Engineer: The surface our minibinder covers is a patch of strands, loops and a short helix on a DUF4352 domain-containing protein from the Parcubacteria group.

The target is MPYRGFNNLLSQNTWYLDPQWWAIAVALFLGTGILQSLMKGFWKPKIQPNDEPIRTSQTVGDITFVYQRLVIKNIGSVGAKNVRVLLIYEKAPENFIPIPLNWTHWNKSSRDIPRGEPAYIDLLRKPGSYPNYQFCWAFDVGFSTESILIDFKPELGNIRLEFFDDHGKVGNIKLQFSAKEDKLKVTS

The starting binder, 64 residues long, is MKEKALRFKELFEKRMKEYGLPDDYNVYYDEKEGKIKVKGQPKSQEEMDLVALAIIQTLEEMKK

Modelled complex:
């Protein structure tokens, strides 16, 4: 829509009655991102991958879990505050809710990322003998039966991570799952 | 449906005890959505991962 009138805001308000949380998050960040664009020029964080995703095994309560994790780095000119990560399919199904991810061992969905500092993100987990990876929905963004049992379906296509700080979008990373290697890979 | 929710609760609570997890999770039947739901507040990501496993194992056991 070329205009952002009061009717557009009212249309956005109907989304709070719906589990389409990513639409609400995107609308809020678009408003902030426009102001940030006008005001900041070259003084912004930039989140990029620091290495390929890591496939690791970890024992939790005597159960082996396989995790897919990504290492990122802030290569921008300033630190980023309260960085959050949302995961979506590149061609998301109509009802897909973006997945808020956990910062590995930080036990939070939000953290500060200083310039040059690497940070780890939990992407997927596969417990015991369960056949499918599941998304690592951050525990502090709300608990529900639906949020903790979302299977990753590689047949739905590639996924992307969108990074947001207090001022807007600070990164975008695309990933592809290799069934042959049982591993996520960065594609851009 | 209420009978399935009681069986789910029994099996789920057994699994939670086996994993040494808190007993402050509530299993209930949501009549509006026609679904069994689990309510609680995990204290860490590791706890959430174990709760997810407990729910999966309980659902698989109920298929027997």
């Amino acid at each position: 829509m070329p205009y952002r009138g009061f009717n557009n805001l009212l249309s956005q308000n109907t989304w709070y009655l719906d589990p389409q949380w990513w639409a609400i998050a995107v609308a809020l960040f678009l408003g902030t991102g426009i102001l940030q664009s006008l005001m900041k020029g070259f003084w912004k964080p930039k989140i990029q991958p620091n290495d390929e995703p890591i496939r690791t095994s970890q024992t939790v309560g005597d159960i082996t879990f396989v995790y897919q994790r990504l290492v990122i780095k802030n290569i921008g000119s300033v630190g980023a505050k309260n960085v959050r990560v949302l995961l979506i399919y590149e061609k998301a199904p109509e009802n897909f809710i973006p997945i808020p991810l956990n910062w590995t061992h930080w036990n939070k969905s939000s953290r500060d990322i200083p310039r040059g500092e690497p940070a780890y993100i939990d992407l997927l987990r596969k417990p015991g003998s369960y056949p499918n990876y599941q998304f690592c929905w951050a525990f502090d963004v709300g608990f529900s039966t639906e949020s903790i049992l979302i299977d990753f379906k590689p047949e739905l296509g590639n996924i992307r991570l969108e990074f947001f700080d207090d001022h807007g979008k600070v990164g975008n990373i695309k990933l592809q799952f290799s069934a042959k290697e049982d591993k996520l890979k960065v594609t851009s | 449906m209420k009978e399935k929710a009681l069986r789910f609760k029994e099996l789920f609570e057994k699994r939670m005890k086996e994993y040494g997890l808190p007993d402050d999770y509530n299993v209930y039947y949501d009549e509006k959505e026609g679904k069994i739901k689990v309510k609680g507040q995990p204290k860490s990501q590791e706890e959430m991962d174990l709760v997810a496993l407990a729910i999966i194992q309980t659902l698989e056991e109920m298929k027997k």

Analyst: Every complex here is a model, and every binding outcome a prediction, not a measurement.

Engineer: The first candidate carries p.Glu33Thr, p.Met48Phe, p.Leu50Lys and p.Ile56Tyr. Binder loop residue Glu33 lies near target Glu146. On our second helix, Met48 meets target Trp137, Phe139 and Ile148; Leu50, Val60 and Phe65; and Ile56, Tyr130 and Leu149. Does this cost us binding?

Analyst: Yes, the predicted loss is large, with no reliable placement of the binder. Altering three hydrophobic contacts together may spoil the fit.

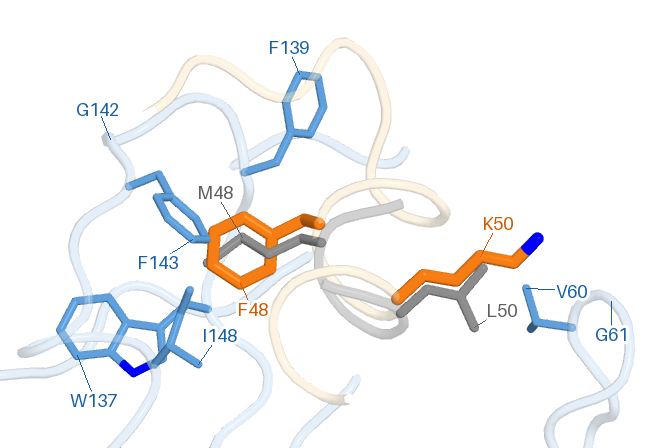
Substitutions p.Met48Phe and p.Leu50Lys near target Val60, Trp137 and Phe139, with old side chains gray, new ones orange and target residues blue. Dashes in these pictures mark polar contacts in a single prediction; a bond that most other predictions lack is treated as absent in the text.

Engineer: Take p.Lys37Glu, p.Val38Tyr, p.Glu46Ile and p.Asp49Asn. On our second strand, Lys37 grazes target Thr145 and Glu146, while Val38 contacts Phe143 and Thr145. Our Glu46 meets target Gln58 and Val60; Asp49 touches Phe65, hydrogen-bonds to Tyr67 and salt-bridges Arg125. Is binding favoured?

Analyst: It is strongly disfavoured in the prediction, and the pose is uncertain. Neutralising Asp49 and putting an acid near target Glu146 are both suspects.

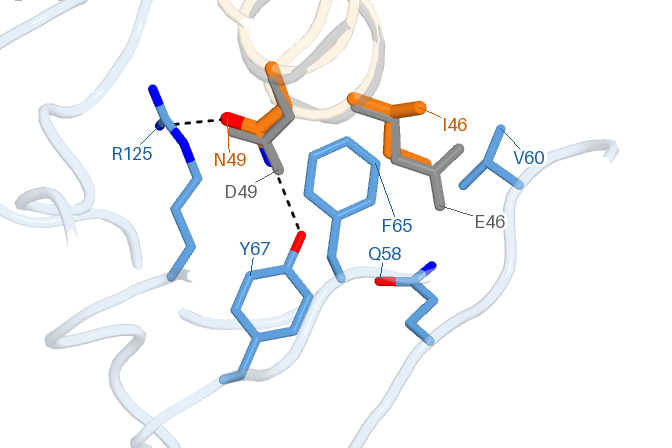
Substitutions p.Asp49Asn and p.Glu46Ile near target Gln58, Tyr67 and Arg125.

Engineer: Would p.Ile56Leu, at the contact with target Tyr130 and Leu149, outcompete the start?

Analyst: Yes, it is predicted to, and becomes the incumbent. Leucine keeps only Tyr130, so contacts don't explain the gain; its greater helix preference might.

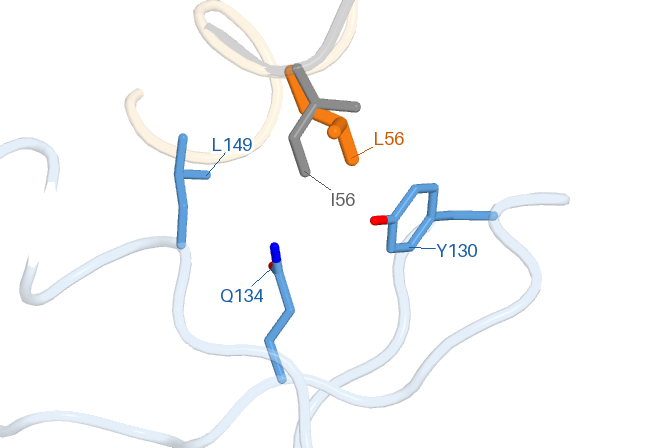
Substitution p.Ile56Leu near target Tyr130 and Leu149.

Engineer: What is the expected effect of p.Leu50Arg with p.Glu60Asp? Our Leu50 now rests on target Val60, Ile63 and Phe65, and Glu60 skims Tyr130.

Analyst: Binding is expected to diminish greatly. Arginine retains only target Val60, and the aspartate has no lasting partner. Lost hydrophobic packing is a likely contributor.

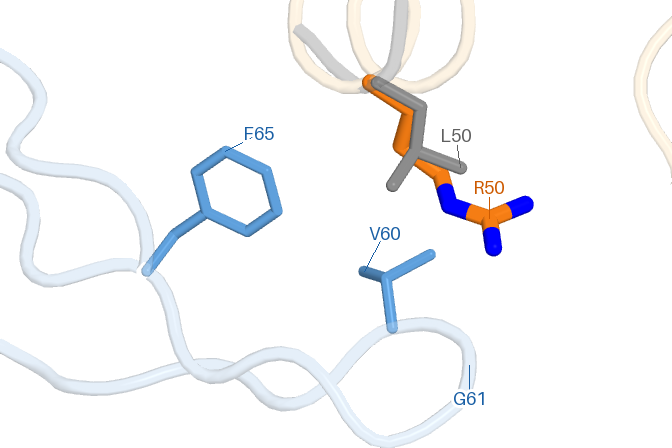
Substitution p.Leu50Arg near target Val60 and Phe65, with the old binder overlaid on the new pose.

Engineer: Do p.Asp49Glu and p.Leu50Met, at the target's Tyr67–Arg125 site and neighbouring hydrophobic patch, make a stronger partner?

Analyst: No, an equivalent one in the model, so the incumbent stays. Glutamate keeps the Tyr67 hydrogen bond but loses the salt bridge and approaches target Asp122; methionine covers Val60 and Phe65. Similar chemistry probably suffices.

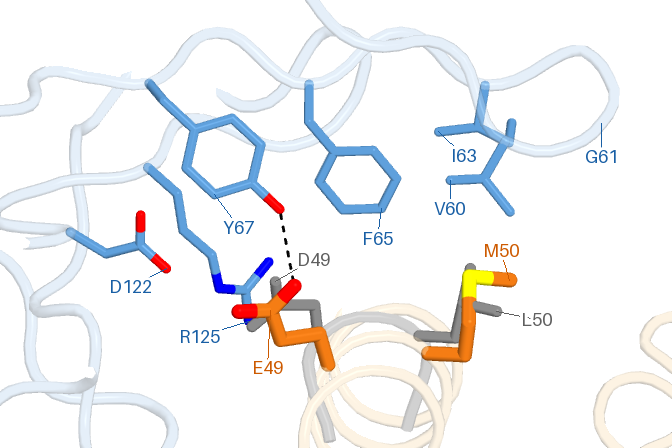
Substitutions p.Asp49Glu and p.Leu50Met near target Phe65, Tyr67 and Arg125.

Engineer: Identify the impact of p.Glu46Met, p.Leu50Glu, p.Leu53Phe and p.Leu56Gln. Our Glu46 touches target Val60; Leu50, Val60, Ile63 and Phe65; Leu53, Ile63, Phe65 and Pro127; and Leu56, Tyr130.

Analyst: Predicted strength is essentially unaffected, and nothing carries forward. Positions 50 and 53 lose target Phe65, while our Gln56 adds a hydrogen bond to target Gln134, perhaps compensating.

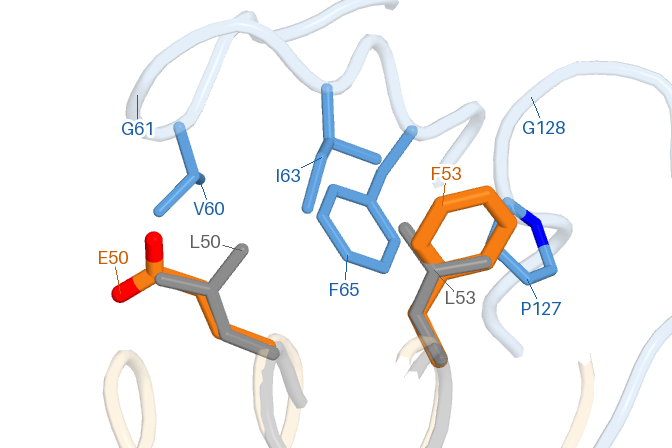
Substitutions p.Leu50Glu and p.Leu53Phe near target Val60, Ile63 and Pro127.

Engineer: Does p.Asp49Ile cost anything? It replaces the acid bonded to target Tyr67 and Arg125.

Analyst: Yes, much predicted binding is lost, and the pose shifts. Isoleucine lies against target Phe65 and Arg125 but makes neither polar bond. Since glutamate is tolerated, this site probably wants an acid that can hydrogen-bond.

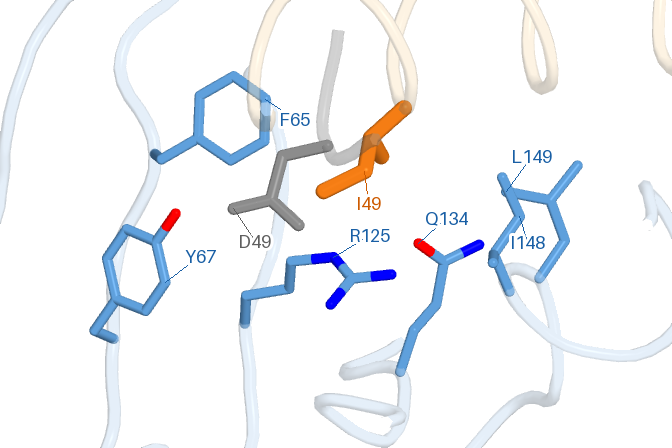
Substitution p.Asp49Ile near target Phe65, Tyr67 and Arg125.

Engineer: Do p.Glu46Asp and p.Leu53Tyr favour binding? Our Glu46 sits against target Val60, and Leu53 against Ile63, Phe65 and Pro127.

Analyst: They do in the prediction, giving a new incumbent. Aspartate keeps target Val60, tyrosine trades Phe65 for Gly128, and our Lys35 gains a salt bridge to target Glu146, although several Phe143 contacts go. The ring may suit the loop by Pro127, but the credit can't be divided.

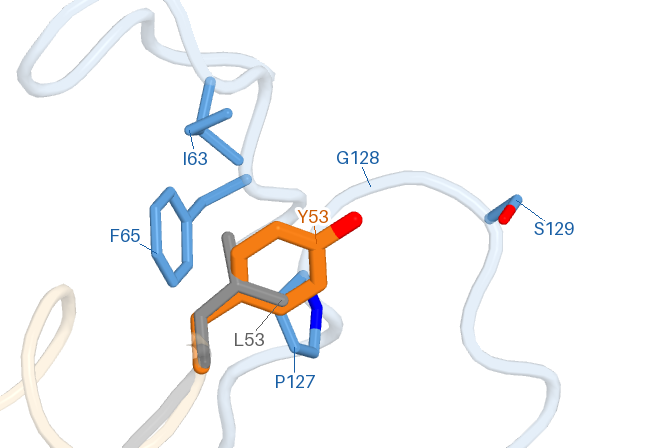
Substitution p.Leu53Tyr near target Ile63, Pro127 and Gly128.

Engineer: Would p.Ala5Leu, p.Tyr19Gln, p.Pro42Ile and p.Leu59Lys outcompete that? On our first helix, Ala5 has no regular partner and Tyr19 touches target Ile63. Our loop residue Pro42 meets target Phe139 and Phe143, and Leu59 brushes Leu149.

Analyst: Yes, by prediction, and all four carry forward. Our Gln19 adds a hydrogen bond to target Asp62's backbone, Ile42 keeps both phenylalanines, Lys59 settles against target Leu149, and Leu5 stays uninvolved. The added bond and packing may both help.

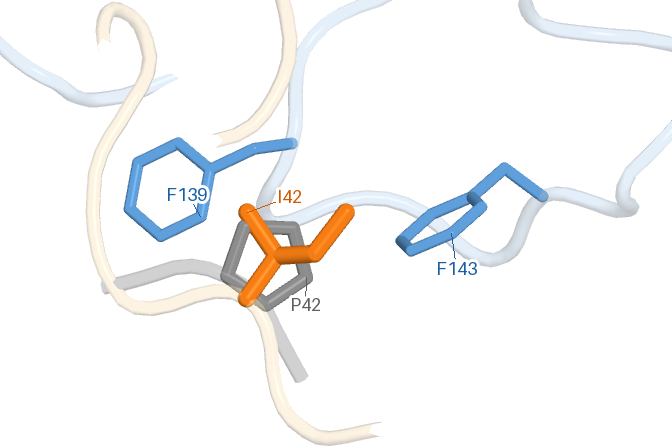
Substitution p.Pro42Ile near target Phe139 and Phe143.

Engineer: What should we expect from p.Glu60Met, where our glutamate only skims target Tyr130?

Analyst: No appreciable effect on binding is expected, so the incumbent stands. Methionine does lean on Tyr130, but this peripheral contact apparently adds little.

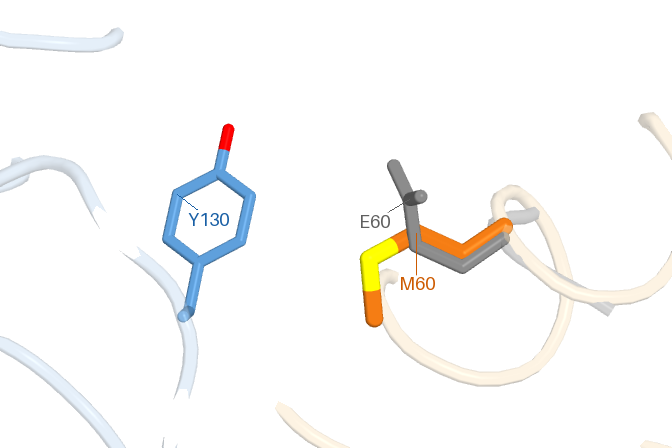
Substitution p.Glu60Met near target Tyr130.

Engineer: Do p.Glu33Arg and p.Leu56Ala make a stronger partner? Our Glu33 is near the like-charged target Glu146, and Leu56 contacts Tyr130.

Analyst: No, a far weaker one in the model. Arginine hardly reaches Glu146. Alanine still touches Tyr130, but may fill the space too poorly.

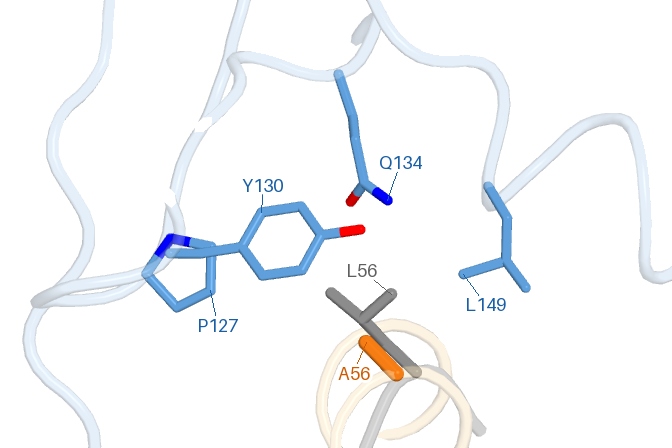
Substitution p.Leu56Ala near target Tyr130 and Leu149.

Engineer: What is the impact of p.Glu18Gln, p.Lys37Ala, p.Ser44Pro and p.Lys59Met? Our Glu18 grazes target Asp62, and Ser44 grazes Asn107 and Phe139. Our Lys37 now salt-bridges target Glu146, and Lys59 meets Leu149.

Analyst: Predicted strength drops sharply, and the binder shifts. Alanine forfeits the salt bridge and methionine moves to target Thr145. Losing that charge pair may matter, as may proline's stiffness just before our helix.

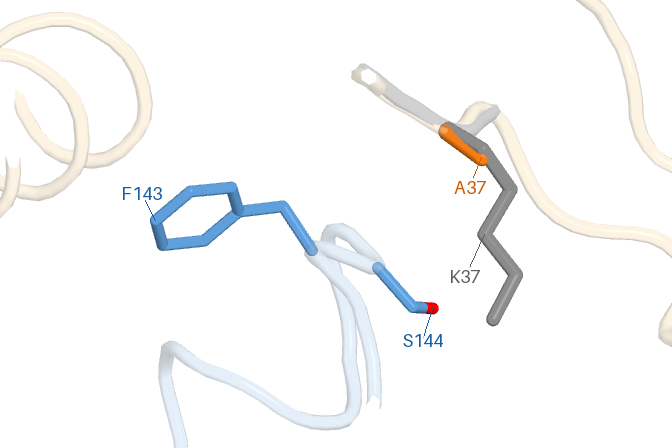
Substitution p.Lys37Ala near target Phe143 and Ser144, with the old binder overlaid on the new pose.

Engineer: Does p.Lys43Met cost anything? This loop lysine only brushes target Phe139.

Analyst: Yes, the predicted loss is large. Methionine finds no stable partner, the pose moves, and our Lys37 loses target Glu146. The local contacts don't explain why.

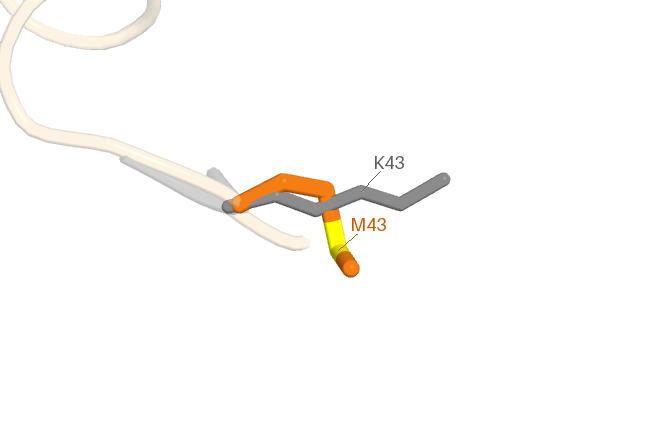
Substitution p.Lys43Met, with the old binder overlaid on the new pose and no target residue close enough to draw.

Engineer: Do p.Met48Tyr and p.Leu50Met favour binding? Our Met48 nestles among target Ala138, Phe139, Phe143 and Ile148, and Leu50 covers Val60, Ile63 and Phe65.

Analyst: They strongly disfavour it in the model. Tyrosine hydrogen-bonds to target Trp137's backbone but loses Ala138 and Phe143. Our Met50 keeps all three partners and is tolerated earlier, so the rigid ring is the likelier cause.

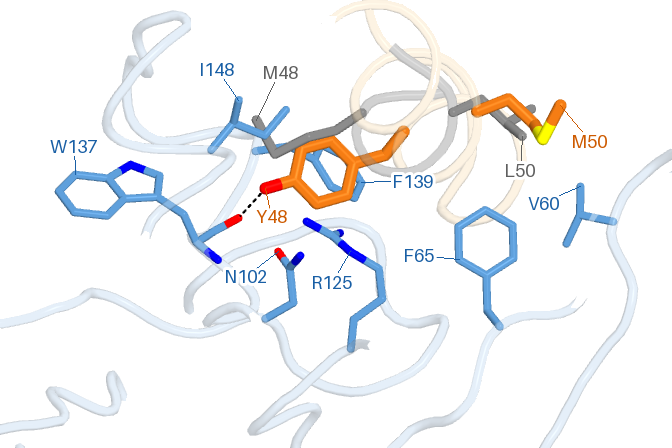
Substitutions p.Met48Tyr and p.Leu50Met near target Phe65, Trp137 and Phe139.

Engineer: Would p.Lys43Glu, p.Gln45Lys, p.Tyr53Gln and p.Glu60Asp outcompete the incumbent? Our Gln45 hydrogen-bonds to target Asn107 and the backbone of Trp137 and Phe139. Our Tyr53 covers target Ile63 and Pro127, while Lys43 and Glu60 graze Phe139 and Tyr130.

Analyst: No, they are predicted to lose badly. Our Lys45 bonds to target Tyr67 and Asp122, but approaches positive Arg69 and abandons the backbone bonds, probably a poor trade. Our Gln53 keeps both partners.

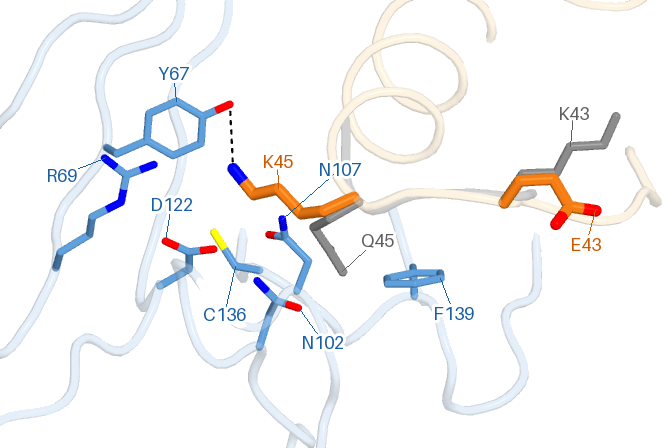
Substitutions p.Gln45Lys and p.Lys43Glu near target Arg69, Asp122 and Phe139.

Engineer: What is expected of p.Leu50Tyr and p.Leu56Ile, over the target's Val60–Ile63–Phe65 patch and Tyr130 respectively?

Analyst: Much weaker binding is expected. Tyrosine keeps only Val60, suggesting a poor fit. Isoleucine regains target Leu149, but undoes an earlier predicted gain.

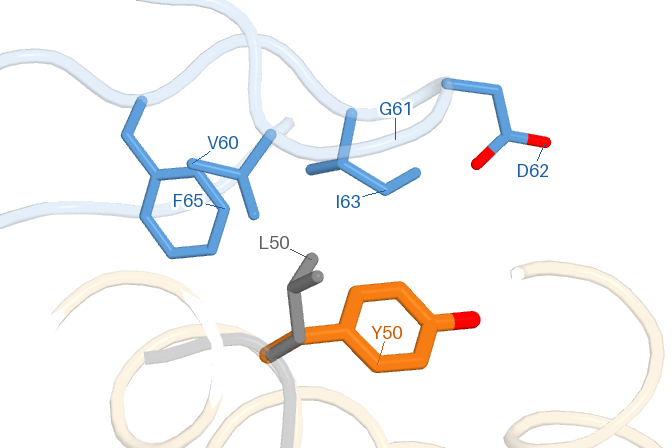
Substitution p.Leu50Tyr near target Val60, Ile63 and Phe65.

Engineer: Do p.Gln45Thr, p.Asp49Leu, p.Ala52Tyr and p.Lys59Ser make a stronger partner? Our Gln45 bonds to the target's backbone, Asp49 to target Tyr67 and Arg125, while Ala52 touches target Ile148 and Lys59 touches Leu149.

Analyst: No, a weaker one by prediction, in a shifted pose. Our Tyr52 packs widely and hydrogen-bonds to target Gln134, but that apparently cannot repay the polar bonds lost at 45 and 49.

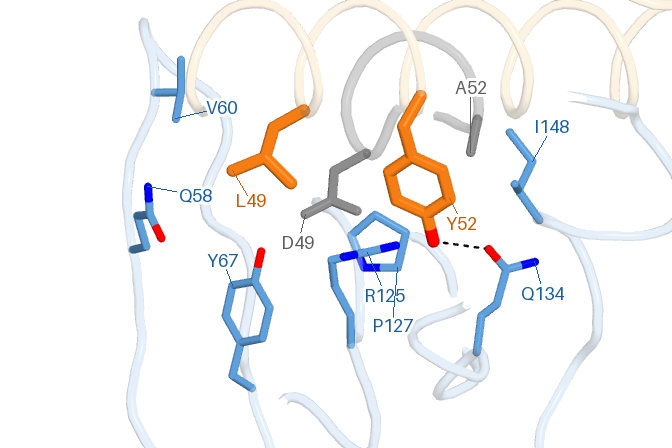
Substitutions p.Ala52Tyr and p.Asp49Leu near target Arg125, Gln134 and Ile148.

Engineer: What is the impact of p.Asp49Thr and p.Leu56Phe, replacing the partners of target Tyr67 and Arg125, and of Tyr130?

Analyst: Modelled strength decreases. Phenylalanine keeps Tyr130; threonine touches target Val60, Phe65 and Arg125 without either polar bond, again suggesting the acid matters.

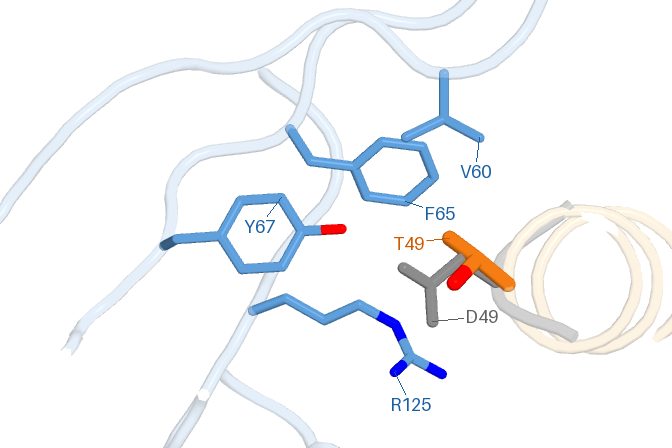
Substitution p.Asp49Thr near target Phe65, Tyr67 and Arg125.

Engineer: Which design is best overall?

Analyst: The incumbent with p.Ala5Leu, p.Tyr19Gln, p.Pro42Ile, p.Glu46Asp, p.Leu53Tyr, p.Ile56Leu and p.Leu59Lys. It has a confidently modelled interface and is predicted to bind far better than the start.

Its sequence is MKEKLLRFKELFEKRMKEQGLPDDYNVYYDEKEGKIKVKGQIKSQDEMDLVAYAILQTKEEMKK

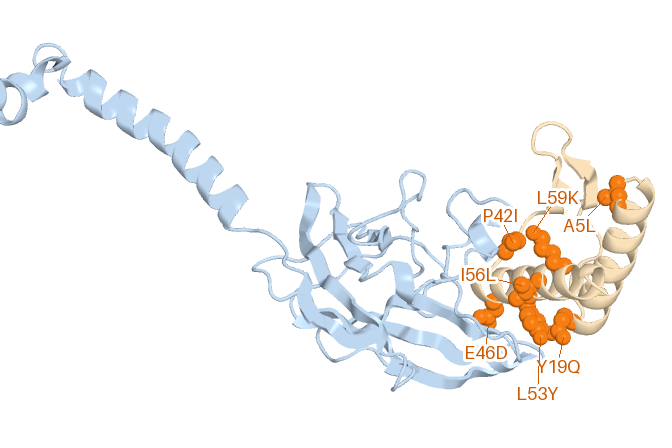
The final complex, with the target pale blue, the binder pale orange and side chains that differ from the start as orange spheres.

Engineer: What does this target want from a binder?

Analyst: The predictions favour a helix combining polar anchors with fitted packing. They favour an acid at binder position 49 for target Tyr67 and Arg125, and leucine over isoleucine at 56 for Tyr130. On evidence from combined substitutions, they favour our Gln45 for the target's backbone, flexible Met48 by target Phe139 and Ile148, leucine or methionine at 50 for Val60 and Phe65, and Tyr53 by Pro127. Around that helix, the favoured design has Gln19 bonding to target Asp62's backbone, Ile42 against the phenylalanines and Lys37 paired with target Glu146.

They disfavour an uncharged residue at 49 and methionine in place of our Lys43. Less certainly, they argue against rings at 48 or 50, positive charge at 45 or 50, and alanine at 56.